Substitutions in an antibody Fv against a Clostridiaceae Se/S carrier-like protein

The target is a putative Se/S carrier protein-like domain-containing protein from Clostridiaceae.

Target sequence: MEEYVFITFDSTNFALQAEDYLKKNNFSVTIIPTPREVTQSCGLSIRLNSAGIDEVKEIIGTQKIKIKSIYFLKKENGFKKIEEVKLS

Starting Fv, numbered sequentially along each chain: VH: EVQLVESGGGLVKPGGSLKLSCAASGFTFSNYIMSWVRQSPEKRLEWVATILGSGSSTYYPDSVKGRFTISRDNAKNTLYLQMSSLRSDDTAIYYCTRDRGPDGGLEYWGQGTILTVSS VL: DIVVTQSPKFMSTSAGDRVSITCKARQDISVIMNWYQQKPGQSPKLLIYRDSNRNTGVPDRFTGSGSGTDFTLTISSVQSEDVADYFCQQDRYLPLTFGAGTKLELK

Co-folded model of the target and the binder:
Amino acid sequence: MEEYVFITFDSTNFALQAEDYLKKNNFSVTIIPTPREVTQSCGLSIRLNSAGIDEVKEIIGTQKIKIKSIYFLKKENGFKKIEEVKLS
Amino acid sequence: EVQLVESGGGLVKPGGSLKLSCAASGFTFSNYIMSWVRQSPEKRLEWVATILGSGSSTYYPDSVKGRFTISRDNAKNTLYLQMSSLRSDDTAIYYCTRDRGPDGGLEYWGQGTILTVSS
Amino acid sequence: DIVVTQSPKFMSTSAGDRVSITCKARQDISVIMNWYQQKPGQSPKLLIYRDSNRNTGVPDRFTGSGSGTDFTLTISSVQSEDVADYFCQQDRYLPLTFGAGTKLELK
């Protein structure tokens, strides 16, 4: 089973701003193409290599980055499931 | 007041090299993503390079990838563009630009420096 | 690369007129659009970011509209200081790409 969290953005600029902030704060992240199943988001997404959802929520709360959505990606029984994380 | 001042343009033969500089002032330089954008004699705008505030990542279009290197010195508030293997179609005004921040867009542009590549 | 088609290339109008400039991305590719103004002899300036948001100091007569693939910059009452070249720029996919520009002149 493969699982990871990724963050999507409205524009390339938001994605690059987030990459800069996260790397400056020593988060391990990877730029990935936005999964095809996610629509109406820019083509760059950020995969979190080690941070969890609570850490992401804290970062968003600082208002240092502007994201569109957070997703879990899970592979089960040979296909992908992508579930949006509710922010509240 | 935000200021971006480019320098280092000139006349270069095809195959040559040149390094552009951009002196930044009036803002905390290391906080901002910086880019180079060029404008051809036909007035076409082309994005050329972007570097993150920390300098940790750089991005280029295929037209210049492998020939141009964007870099920054945050201690000196200076952005650079090292250009090599220059071609006649690199002839342009080169603008240093500062990103608006999280909301997007290239908010500040310098006055530009002219590169002419001619045999 | 996302091609952005900007029209018209040239526009001659009278002061006080309403004018519109359009940019279209490929029909199957949604983008985010920014707009720039370049007055004669000057560097470009950001007018509109993220489709419809005016940058600081931009007069209310400048309006960005549209979404997805079709975008419009409207000047509701053209002033003499609006004589310039106008460029759109998509901000969703690398490489960032600009429209070819529209030259606005007064009669």

Every structure and effect described here is predicted, and none comes from a binding measurement.

The first variant, heavy L52Y, is strongly disfavored by the calculation. In the starting design, this CDR-H2 leucine packs against target L16, E19 and D20. With tyrosine, the model cannot place the antibody reliably, perhaps because the long, rigid ring does not fit where leucine does. The starting design remains the baseline.

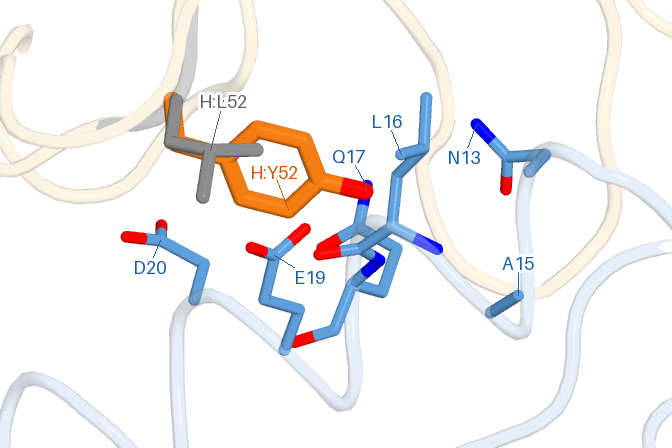
Heavy L52Y laid onto the earlier pose near target L16, E19 and D20, with the old side chain gray, the new one orange and target residues blue. Only one of the repeated predictions is pictured each time, with dashes for its possible hydrogen bonds; the description keeps to bonds found in a majority of the models.

Light I32F, in CDR-L1, is expected to give a stronger binder. Isoleucine only grazes target D10 and S11, whereas phenylalanine packs against both and reaches target F14. The broad ring probably covers surface that was underused. Nearby contacts shift too: light R50 leaves target F14, and light R92 gains a backbone hydrogen bond with target T12 while losing one with G43. This variant becomes the baseline.

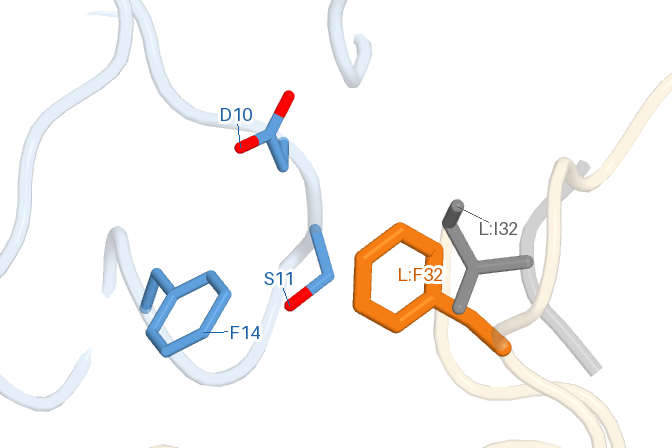
Light I32F with target D10, S11 and F14.

Heavy G53N is much less likely to bind, by the model. The glycine hydrogen-bonds to target D20 through its backbone, and with asparagine no dependable pose emerges. A backbone this close to the target may leave little room for a side chain. Glycine stays.

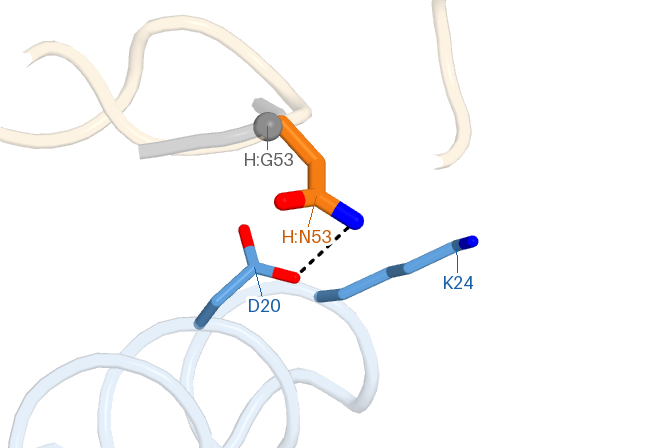
Heavy G53N with target D20 and K24.

The calculation strongly disfavors heavy T50N combined with light R92L, and the binding mode becomes uncertain. Heavy T50 makes only marginal contact with target L16. Light R92, in CDR-L3, hydrogen-bonds to the backbone of target D10 and Q40, which a leucine side chain cannot do. That loss is a plausible cause, although the two substitutions are not tested separately. Neither is kept.

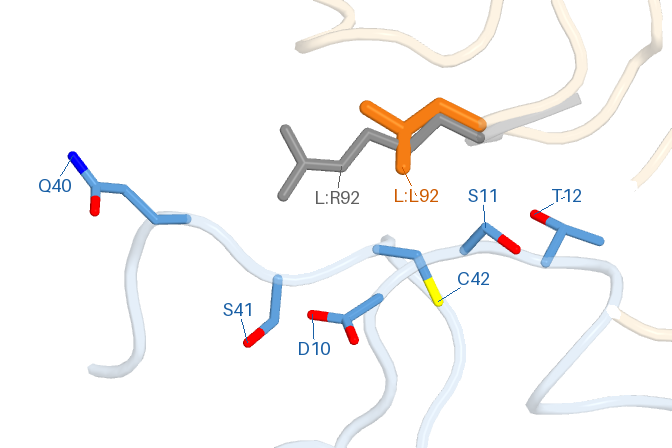
Light R92L with target D10, S11, T12, Q40, S41 and C42.

Heavy D99E with light D91Y is expected to be a weaker binder than the baseline. Heavy D99 hydrogen-bonds to target N13 and Q17, while the longer glutamate keeps only the bond to Q17. The tyrosine adds packing against target S11 and N13 and retains the backbone bond to T12. Added packing is thus no guarantee of improvement, though either substitution could be responsible. Both aspartates stay.

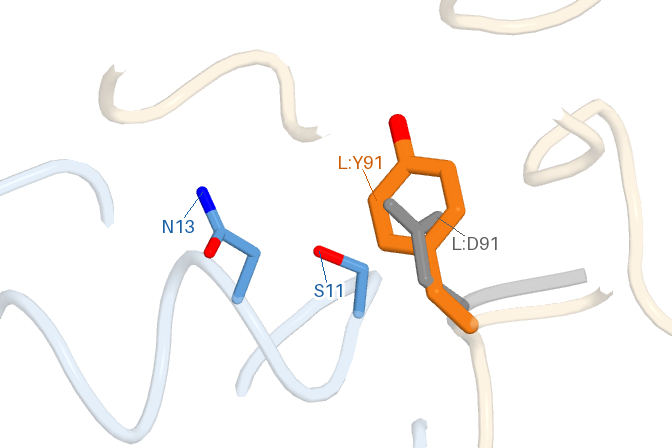
Light D91Y with target S11 and N13.

Pairing heavy G53M with light R92Q makes binding far less likely, by the model, which settles on no clear pose. Methionine puts bulk where glycine's backbone meets target D20. Glutamine can donate hydrogen bonds, but it is uncharged and may be too short to replace arginine at the backbone of target D10 and Q40. The baseline is unchanged.

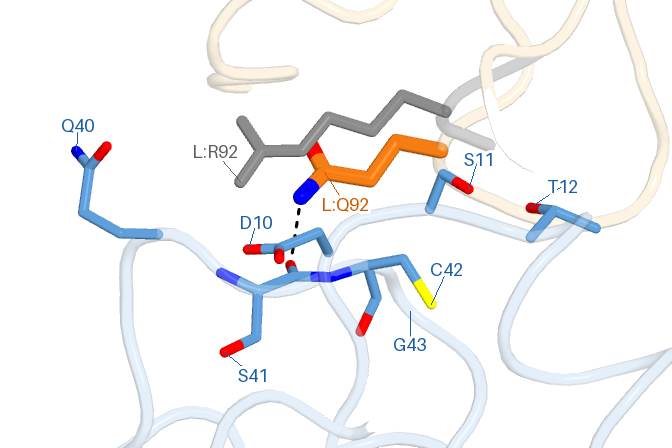
Light R92Q with target D10, S11, T12 and Q40 through G43.

Heavy G53Y together with heavy S56Y is heavily disfavored by the calculation. Two large rings replace the glycine at target D20 and a serine that only brushes target K23, and the complex can no longer be modelled with confidence. Crowding at heavy 53 would fit the earlier results, leaving the effect of S56Y unknown. Both are dropped.

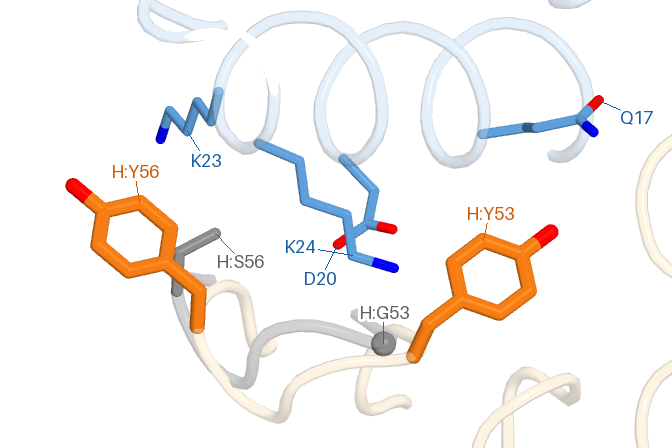
Heavy G53Y and S56Y with target Q17, D20, K23 and K24.

Light V31T with light L96F is favored by the calculation. Neither valine nor threonine at light 31 contacts the target consistently. L96 has no stable contact in the baseline either, but phenylalanine reaches target T12 and packs against it. Closing that gap may outweigh the backbone hydrogen bonds that light D91 and Y93 lose with T12, although an indirect contribution from V31T remains possible. Both substitutions enter the baseline.

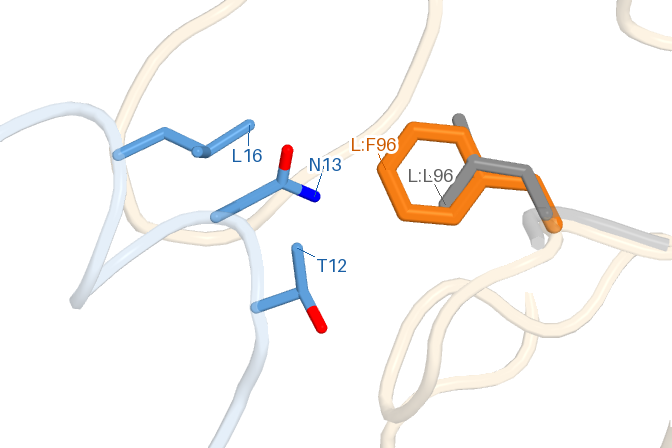
Light L96F with target T12, N13 and L16.

The model rates heavy G101E plus light R92K as more likely to bind. In CDR-H3, glycine scarcely reaches target N13 and Q17, while glutamate packs against Q17. Heavy P102 gains a backbone hydrogen bond to Q17 but loses packing there and on target F14, and heavy D99 loses its bond to Q17. Lysine preserves arginine's hydrogen bonds to the backbone of target D10 and Q40, suggesting that a long, positively charged donor suits light 92. The credit cannot be divided, and both are carried forward.

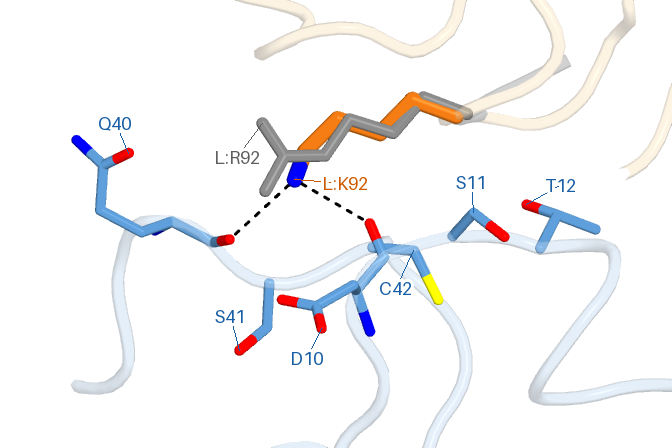
Light R92K with target D10, S11, T12, Q40, S41 and C42.

With heavy G53S, a weaker binder is expected. Serine keeps the backbone hydrogen bond to target D20 and adds another through its hydroxyl. However, heavy S54 loses both of its bonds to D20, and heavy S30 loses its backbone bond to target K24. The small side chain seems to fit at its neighbors' expense, and the baseline keeps glycine.

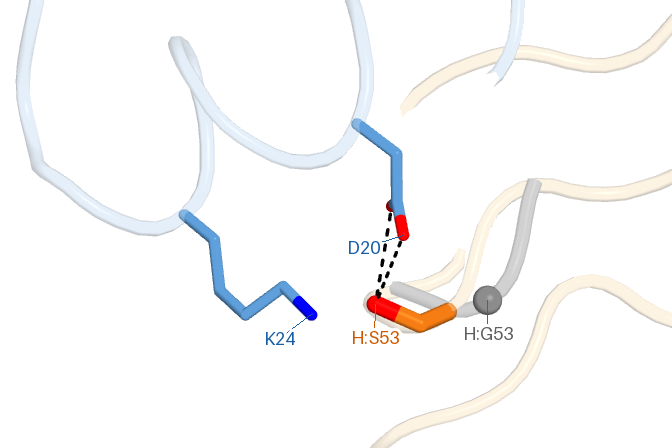
Heavy G53S with target D20 and K24.

Heavy N31D with light D91M is expected to be a much weaker binder. Heavy 31 stays peripheral but now brings a negative charge near target D20 as well as K24. Methionine still packs against target N13 but loses the hydrogen bond that light D91 makes to it in this baseline. Heavy E101 and P102 also lose their contacts with target Q17. These losses may outweigh a new salt bridge between heavy D103 and target K66. The pair is set aside.

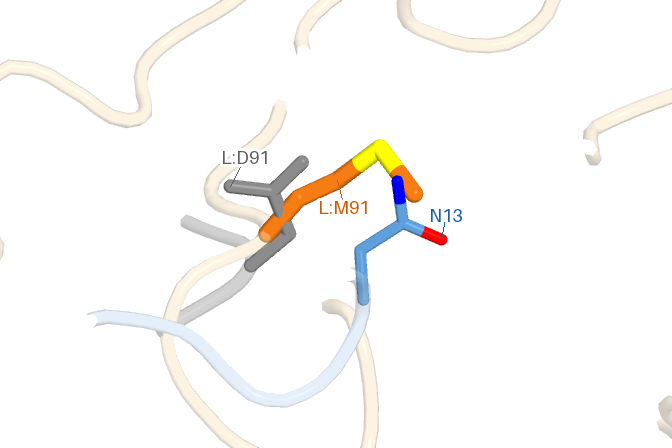
Light D91M with target N13.

Binding is far less likely, by the model, when heavy Y59S accompanies heavy G104D, and no pose is trustworthy. Y59 packs against target L16 and L44 and hydrogen-bonds to E19, a dual role for which serine is probably too short. G104D adds bulk and charge where glycine lightly touches target N13. Either could disrupt the fit, and neither is retained.

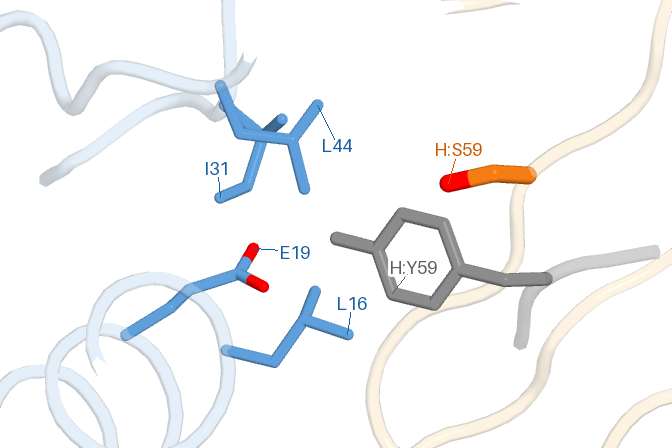
Heavy Y59S with target L16, E19, I31 and L44.

Heavy S54Q and light L94N together are strongly disfavored by the calculation. The serine hydrogen-bonds to target D20 and packs against K24, whereas glutamine hardly engages either. At light 94, leucine's packing against target T12 gives way to a backbone hydrogen bond. Heavy E101 also ends up near the like charge of target D20. Both sites appear to lose a close fit, and the baseline stands.

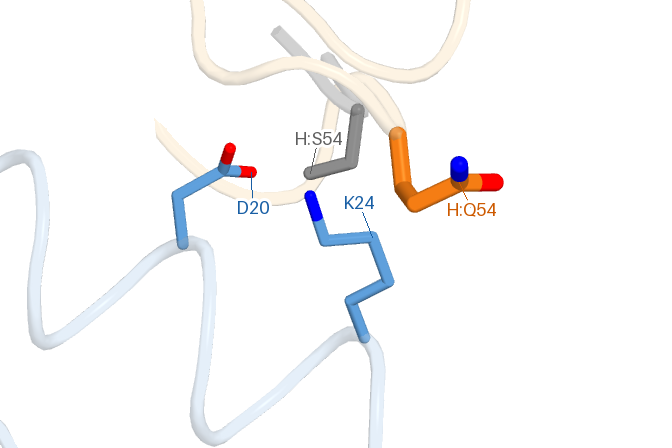
Heavy S54Q with target D20 and K24.

A far weaker binder is predicted for heavy L52K with heavy S54R, whose placement on the target is unresolved. Positive charges might seem suited to target E19 and D20, but target K23 and K24 lie close by. The long side chains also replace leucine's packing around target L16 and serine's short hydrogen bonds to D20. Shape may matter more here than charge pairing. Both are discarded.

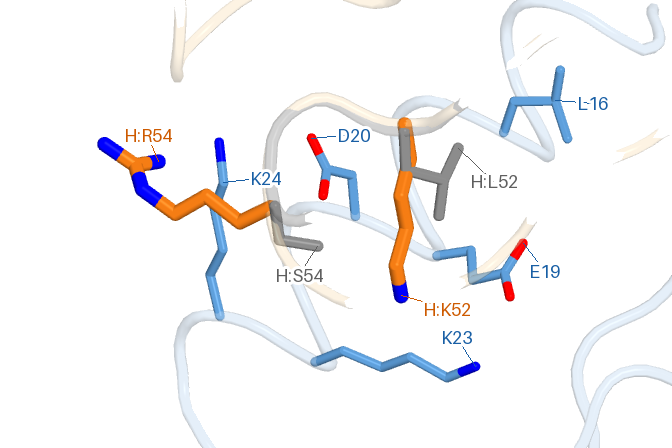
Heavy L52K and S54R laid onto the earlier pose near target L16, E19, D20, K23 and K24.

Heavy G53S combined with light F96H is favored by the calculation. Serine now hydrogen-bonds to both target D20 and K24, though heavy S30 and S54 again lose their bonds. Histidine replaces phenylalanine's packing against target T12 with a hydrogen bond, and light D91 regains a backbone bond to T12. Since G53S alone is disfavored on the same baseline, F96H makes the difference, plausibly because a polar ring suits the threonine hydroxyl. Whether it would do as well without S53 is untested. Both are kept.

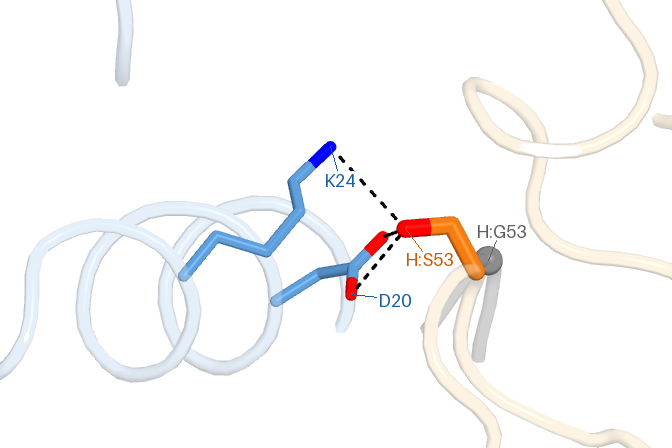
Heavy G53S with target D20 and K24.

This last variant is the best overall, with a confidently modelled interface, and is expected to be a much stronger binder than the starting design. It carries heavy G53S and G101E and light V31T, I32F, R92K and L96H.

Final sequences: VH: EVQLVESGGGLVKPGGSLKLSCAASGFTFSNYIMSWVRQSPEKRLEWVATILSSGSSTYYPDSVKGRFTISRDNAKNTLYLQMSSLRSDDTAIYYCTRDREPDGGLEYWGQGTILTVSS VL: DIVVTQSPKFMSTSAGDRVSITCKARQDISTFMNWYQQKPGQSPKLLIYRDSNRNTGVPDRFTGSGSGTDFTLTISSVQSEDVADYFCQQDKYLPHTFGAGTKLELK

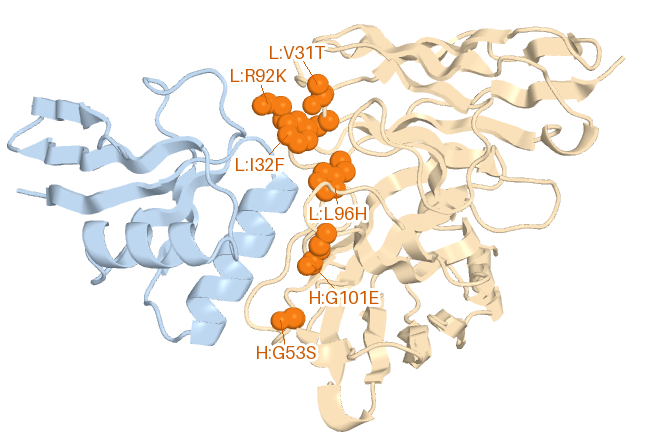
The final complex, with the target pale blue, the binder pale orange and side chains that differ from the start as orange spheres.

Around target D10 to F14, the predictions favor light-chain packing joined to well-placed hydrogen bonds. This means an aromatic ring at light 32 against target F14, a long basic side chain at light 92 for the target backbone, and a ring at light 96 that reaches target T12, with histidine in the best design. They also support keeping light D91 at target N13 and light L94 at T12, though that evidence comes from paired substitutions.

Along the target helix from L16 to K24, the predictions favor a close heavy-chain fit. Heavy I33, L52 and Y59 cover target L16, heavy S57 and Y59 hydrogen-bond to E19, and heavy E101 and P102 meet Q17. Heavy 53 should stay small beside target D20, as glycine or, alongside light H96, serine. The changes to avoid are larger side chains at heavy 52 to 54 and, more tentatively, shortening heavy Y59 or removing the charge at light 92.